Nanobody variants against an acyl-ACP thioesterase hotdog domain

This site mixes nonpolar side chains with acidic and basic ones across helix and strand, so a binder has to cover the greasy surface without stranding charges away from water. The target is an acyl-ACP thioesterase N-terminal hotdog domain-containing protein from Acidobacteriota, and the binder is a nanobody. However plausible they look, the structures and binding effects here are all computed, not measured.

Target sequence: MKFSHSFRVSAEDIDTQGHVNNVAYVRWIQDVAVAHWFSATTETTREKYVWMVTRHEIDYKKQAFETEEIIVKTWVGEPTRISWERFTEIRRGEDLLVKARSVWCLIDRETLKPTRISKEMKELF

Starting nanobody: QLQLVESGGGLVQAGGSMRLSCAASRNTDNYFVGWHRQAPGKQRELVAKIYSRLPFYADSVKGRFTISRDNTKNTVYLQMNSLKVEDTAVYYCAATDVILGRTYWGQGTQVTVSS

Predicted starting complex, target first:
């Protein structure tokens, strides 16, 4: 299931060259993943588990500028025993600005070690 | 340990506007911060919350309310426009730590919308 959010680019997102800082895109990719997890889970589940990103693969296709309305869309791909790939696209209207693949590892909060993604958890997204 | 102080409530006529503020005792970058409300005899319900740049709204307030954040003041604002009598409630600020999962609550501020 895909999860999306839109917002307007602000001045704080802009680098010295006048367009969105590439680090800002990484922030948006991570933020939308966290929000998706929160939208799909209860507080009880989040008390037991946390995700740690282990990899981002990001293609910067087109630049974005202050005041532009953008949409960040994210969805999950194939899980492994302890990790789950996630895809994110950032668009301005129909223009694809950024395309990303991320790998997130599931961590048990009590042990602080990687833990198995359960069958029930695979159905959340 | 995180303290939240709401302000800006009061009495307003239907169709009017009001802005609520929630001042946090420290930085809230790693929190969902937002507002829940409770009318007499009803359960507390989410109104709006914000995490980073990502706002979330209850269907009943979409298009009328805007949540925003000022990190330099550790403050979250709820701009409420086109207020209706049914918006009358005590509004509580809440912050949920995205790392620890713990929720902190403010004391509440009364919003009363008169016809």
């Amino acid at each position: 299931m895909k999860f999306s959010h839109s917002f307007r680019v602000s001045a704080e997102d802009i680098d010295t060259q006048g367009h969105v800082n590439n680090v800002a895109y990484v922030r948006w990719i991570q933020d939308v993943a966290v929000a998706h997890w929160f939208s799909a889970t209860t507080e009880t589940t989040r008390e037991k588990y946390v995700w740690m990103v282990t990899r981002h693969e990001i293609d910067y296709k087109k630049q974005a500028f202050e005041t532009e309305e953008i949409i960040v869309k994210t969805w999950v791909g194939e899980p492994t025993r302890i990790s789950w790939e996630r895809f994110t696209e950032i668009r301005r209207g129909e223009d694809l600005l950024v395309k990303a693949r991320s790998v997130w590892c599931l961590i048990d909060r009590e042990t602080l070690k990687p833990t198995r993604i359960s069958k029930e958890m695979k159905e959340l997204f | 340990q995180l303290q939240l102080v709401e302000s800006g409530g009061g009495l307003v006529q239907a169709g009017g506007s009001m802005r609520l503020s929630c001042a946090a005792s420290r930085n809230t970058d790693n929190y969902f911060v937002g507002w829940h409300r409770q009318a007499p005899g009803k359960q507390r319900e989410l109104v709006a919350k914000i995490y980073s740049r990502l706002p979330f709204y209850a269907d009943s307030v979409k298009g009328r309310f805007t949540i925003s954040r000022d990190n330099t003041k550790n403050t979250v604002y709820l701009q409420m426009n086109s207020l209706k009598v049914e918006d009358t409630a005590v509004y509580y600020c809440a912050a949920t730590d995205v790392i620890l999962g713990r929720t902190y609550w403010g004391q509440g501020t009364q919003v009363t919308v008169s016809s």

Numbering runs sequentially along each chain, without an antibody scheme. Initially, CDR2 lies against target His5, Phe7 and Asp31, while binder Phe32 in CDR1 and Val98 in CDR3 meet target Phe38. Every substitution is in the binder, and each mutant is compared with the working design, the best one so far.

1. Leu54His and Pro55Glu alter CDR2, where the leucine rests against target His5, Phe7 and Asp31 and the proline makes a backbone hydrogen bond to that histidine. The pair is classified as affinity-reducing in the prediction, and the starting design stays. No reliable pose emerges. Polar groups may suit this partly nonpolar patch poorly, but neither substitution can be blamed alone.

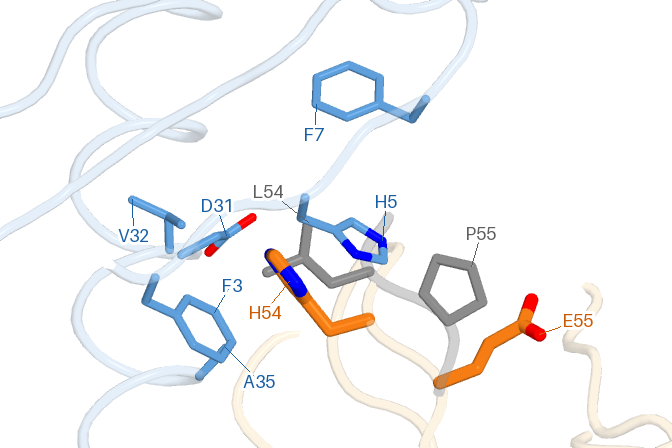
Leu54His and Pro55Glu near target His5, Phe7 and Asp31, with old side chains gray, new ones orange and target residues blue. Throughout, dashed lines are the polar contacts of just the one model drawn; the text follows the consensus of the predictions, so the two can differ.

2. Phe56Gln removes a CDR2 ring that lies on target Phe3 and His5. As long as it is included, the binder is expected to track the working design closely, and it is not kept. The glutamine only grazes target Ala35. Binder Pro55 loses its backbone hydrogen bond while binder Leu100 gains one to target Arg109, perhaps in compensation.

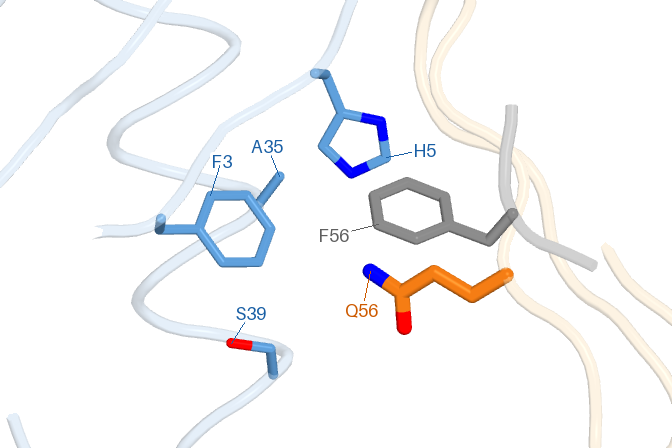
Phe56Gln beside target Phe3, His5 and Ala35.

3. Tyr51Leu changes the CDR2 residue lying over target Asp31 and Val34. With leucine in place, the modelled binder engages the target better, and this becomes the working design. Leucine touches the same two residues, and binder Asp29 gains a backbone hydrogen bond to target Arg27. A smaller nonpolar side chain may let the nanobody settle more comfortably against the helix.

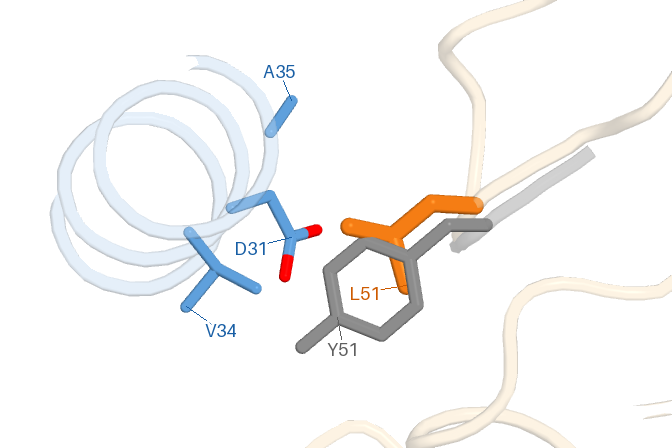
Tyr51Leu beside target Asp31, Val34 and Ala35.

4. Ser52Gly removes the neighboring side chain, from a residue that hydrogen-bonds to target Asp31. Swap in glycine and the nanobody ends up a stronger predicted binder, so it is carried forward. The hydrogen bond is gone and little contact remains, which does not explain the gain. Glycine may allow a more relaxed turn in CDR2.

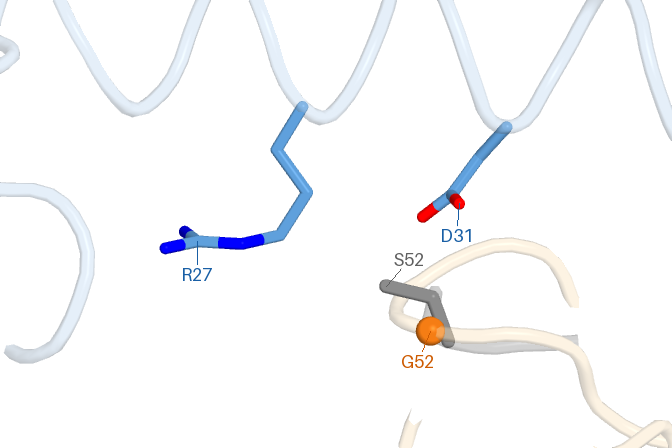
Ser52Gly near target Arg27 and Asp31.

5. Leu100Val shortens a CDR3 residue that now makes a backbone hydrogen bond to target Arg109. The computed classification is affinity-neutral, and leucine stays. Valine merely brushes that arginine, and binder Arg53 loses a hydrogen bond to the backbone of target Arg8. Neither bond seems decisive.

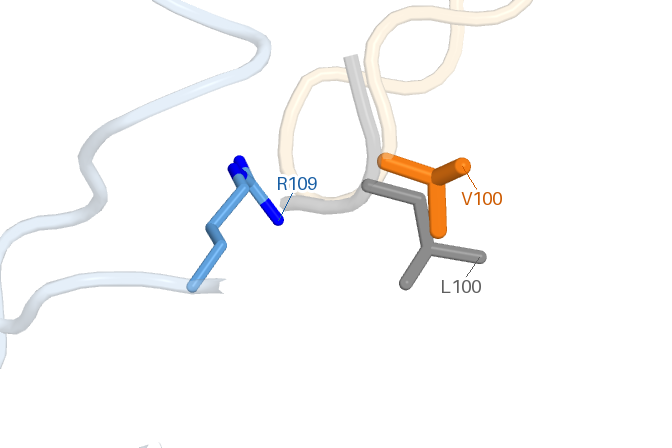
Leu100Val beside target Arg109.

6. Leu54Gly comes with Thr103Val. The leucine nestles among target His5, Phe7, Asp31 and Val32, whereas the CDR3 threonine has no persistent contact. As long as both substitutions are included, the binder is predicted to fall far below the working design, and both are dropped. The mutant cannot be placed with confidence. Loss of the leucine's packing is the likelier cause, though it is not tested alone.

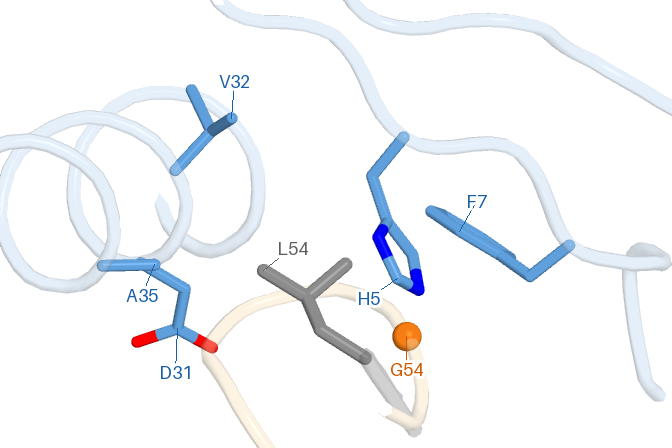
Leu54Gly, laid onto the earlier design's pose, among target His5, Phe7, Asp31 and Val32.

7. Pro55Lys replaces the proline whose backbone bonds to target His5. With lysine in place, predicted engagement improves, and it joins the working design. The same hydrogen bond persists and no salt bridge appears, so the contacts offer no explanation. Release of the proline's constraint on the backbone is one possibility.

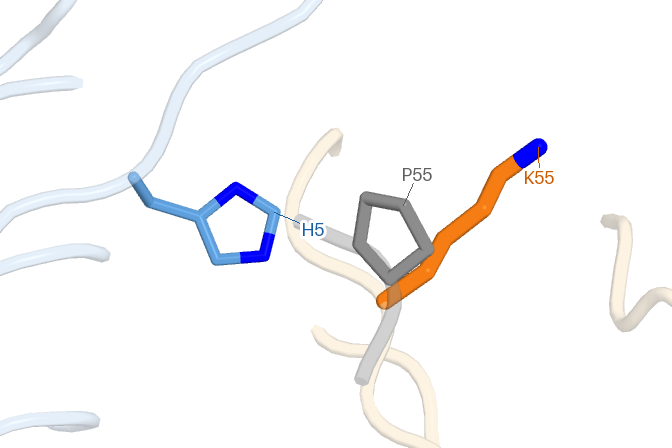
Pro55Lys beside target His5.

8. Ile99Phe and Gly101Asn change CDR3, where the isoleucine skims target Val50 and Arg109 and the glycine just reaches that arginine. Swap in both and the computed binding is stronger, so both are kept. Phe99 lies against target Gln30 and Val34 and makes a backbone hydrogen bond to target Arg109. Asn101 hydrogen-bonds to target Glu43 and leans on target Arg46. The loop probably fills this surface better, though either substitution could be responsible.

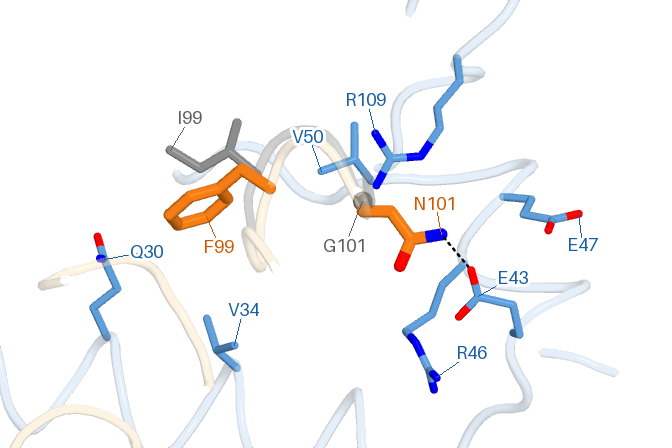
Ile99Phe and Gly101Asn among target Gln30, Val34, Glu43, Arg46 and Arg109.

9. Leu100Arg puts a positive charge where leucine now has only glancing contact with target Arg109. The prediction classes this mutant as affinity-neutral, leaving the working design unchanged. The new residue makes a backbone hydrogen bond to target Arg109. Since leucine, valine and arginine fare alike, this side chain probably contributes little.

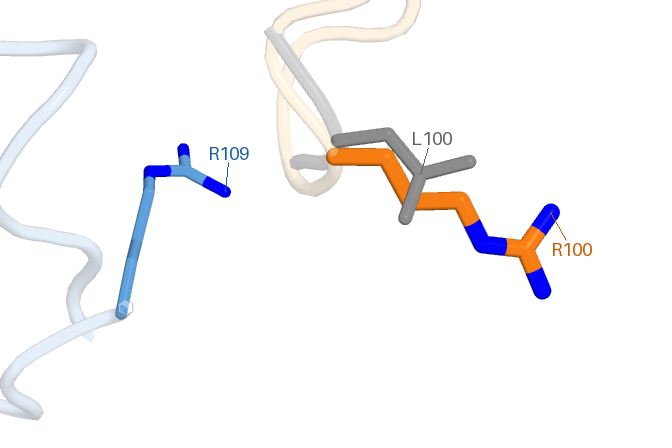
Leu100Arg beside target Arg109.

10. Leu51Thr and Phe99Tyr bring hydroxyls to two positions that touch target Val34, the leucine also meeting target Asp31 and the phenylalanine target Gln30. With this pair included, the binder is expected to underperform the working design by a wide margin, and neither is retained. Thr51 has no lasting contact, Tyr99 keeps only the backbone bond to target Arg109, and binder Asn101 shifts its hydrogen bond from target Glu43 to Arg46. Lost packing along the helix is a plausible joint cause.

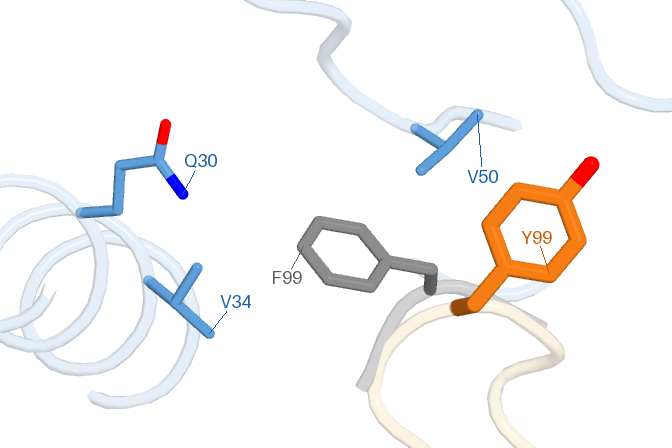
Phe99Tyr near target Gln30, Val34 and Val50.

11. Phe56Leu trades the ring on target Phe3 and His5 for a smaller aliphatic group. With leucine in place, the target is predicted to be engaged less well, so phenylalanine stays. Leu56 hardly reaches target His5, and binder Leu54 loses target Phe7. The ring may help seat CDR2, although glutamine is tolerated in the earlier background, where a new bond elsewhere may offset the loss.

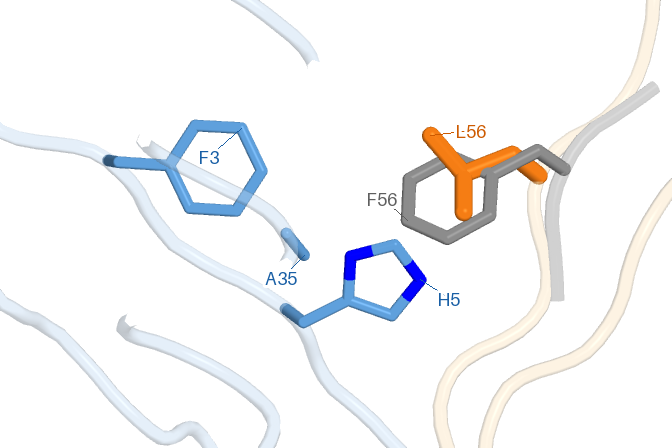
Phe56Leu beside target Phe3, His5 and Ala35.

12. Asn101Lys replaces the residue that hydrogen-bonds to target Glu43 and rests on target Arg46. Swap in lysine and the modelled binder ends up weaker, so asparagine remains. Lysine lies against target Glu47 and Arg109 without forming a salt bridge. A short neutral amide seems to fit these mixed charges better than a long cation.

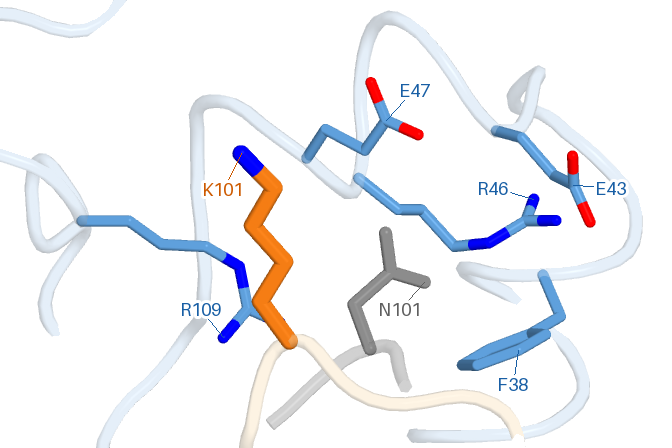
Asn101Lys among target Glu43, Arg46, Glu47 and Arg109.

13. Leu51Arg introduces a charge where leucine covers target Asp31 and Val34. Its predicted classification is affinity-reducing, and it is set aside. Arginine does form a salt bridge with the aspartate and still touches the valine, but binder Leu54 loses target Val32, and binder Phe99 loses target Gln30 and Val34. Accommodating the long side chain apparently costs more than the ion pair returns.

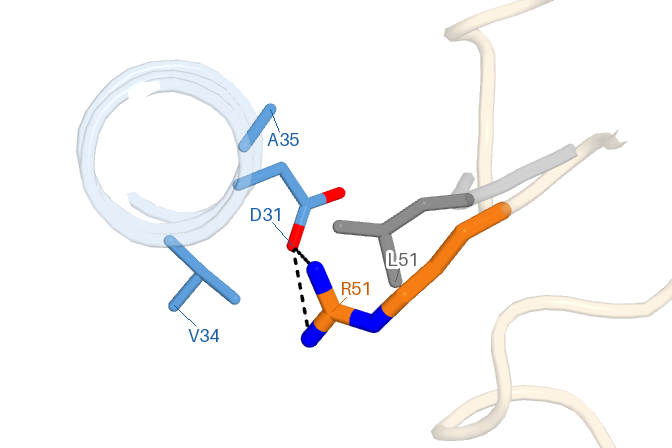
Leu51Arg beside target Asp31, Val34 and Ala35.

14. Phe99Gln and Asn101Lys replace the ring on target Gln30 and Val34 and the amide at target Glu43. As long as both are present, the binder is predicted to trail the working design, which stands. Gln99 retains only the backbone bond to target Arg109, and Lys101 again meets target Glu47 and Arg109. Lysine is unfavorable by itself, so the glutamine's share is uncertain.

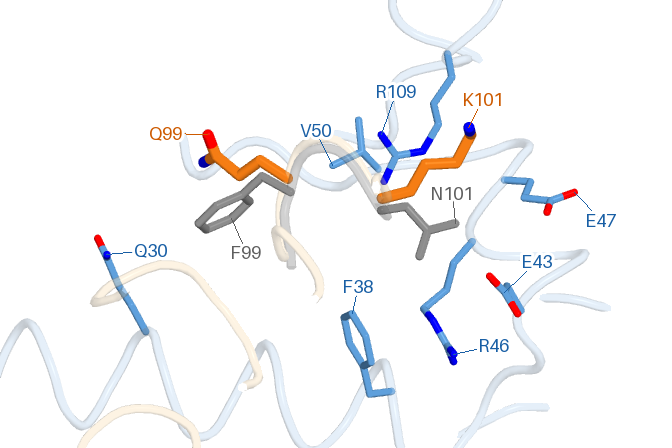
Phe99Gln and Asn101Lys among target Gln30, Glu43, Glu47 and Arg109.

15. Asn30Asp gives a negative charge to a CDR1 position that hydrogen-bonds to target Arg27. With aspartate in place, computed engagement is about as good as before, and asparagine is retained. The hydrogen bond becomes a salt bridge, while binder Phe99 loses target Val34. These changes may cancel, or the ion pair may only repay its cost in desolvation.

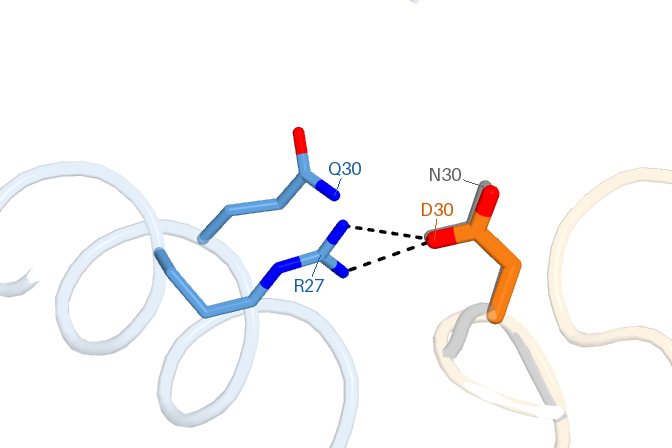
Asn30Asp near target Arg27 and Gln30.

16. Lys55Thr and Val98Thr alter the residue with a backbone bond to target His5 and the one lying on target Val34 and Phe38. Swap in both and the nanobody is predicted to bind much like the working design, so neither is adopted. The threonines preserve those contacts, while binder Phe99 moves from target Gln30 and Val34 to Val50. Presumably the backbone matters most at position 55, and threonine mimics valine's shape at 98.

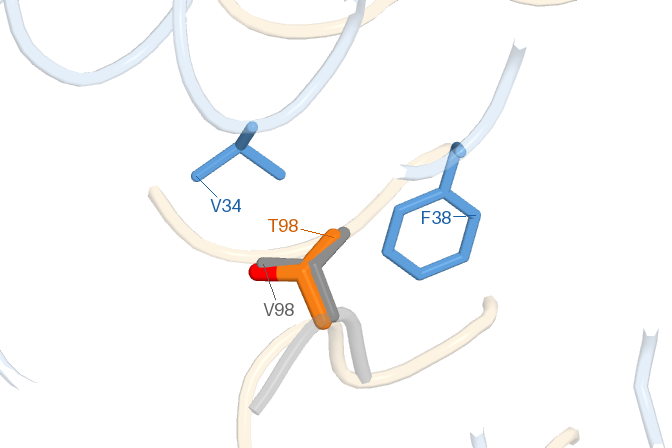
Val98Thr beside target Val34 and Phe38.

The best design overall carries Tyr51Leu, Ser52Gly, Pro55Lys, Ile99Phe and Gly101Asn. It is predicted to bind far better than the start, and its interface is modelled with confidence.

Final sequence: QLQLVESGGGLVQAGGSMRLSCAASRNTDNYFVGWHRQAPGKQRELVAKILGRLKFYADSVKGRFTISRDNTKNTVYLQMNSLKVEDTAVYYCAATDVFLNRTYWGQGTQVTVSS

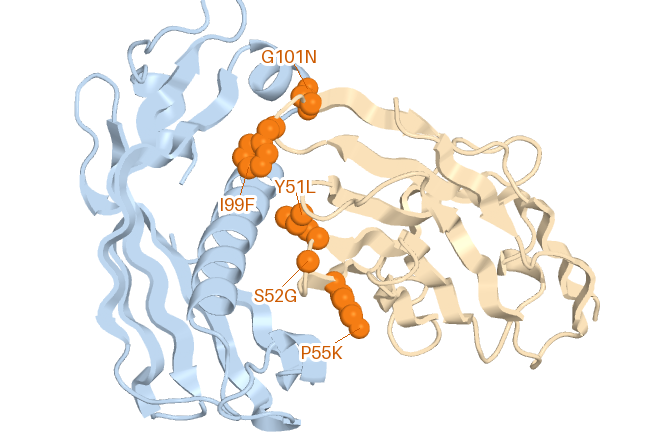
The final complex, with the target pale blue, the binder pale orange and the side chains that differ from the start as orange spheres.

The predictions favor a binder whose CDR2 packs closely across the target's helix and adjoining strand. Leucine suits binder position 51, over target Asp31 and Val34, better than tyrosine or arginine. Binder Leu54 and Phe56 together cover target Phe3, His5 and Phe7, while binder Arg53, never varied, pairs with target Asp13. Glycine is preferred to serine at binder position 52, and lysine to proline at 55, where threonine also appears acceptable.

In CDR3, they favor phenylalanine at 99 together with asparagine at 101, which reaches target Glu43. A small branched residue at 98 joins binder Phe32 on target Phe38, and binder positions 30 and 100 tolerate the substitutions tried. The predictions argue against leucine at 56 and against long cations at 51 or 101, despite the nearby target carboxylates. On the evidence of paired substitutions only, they also discourage small or polar replacements at 51 and 54, and added polarity at 99.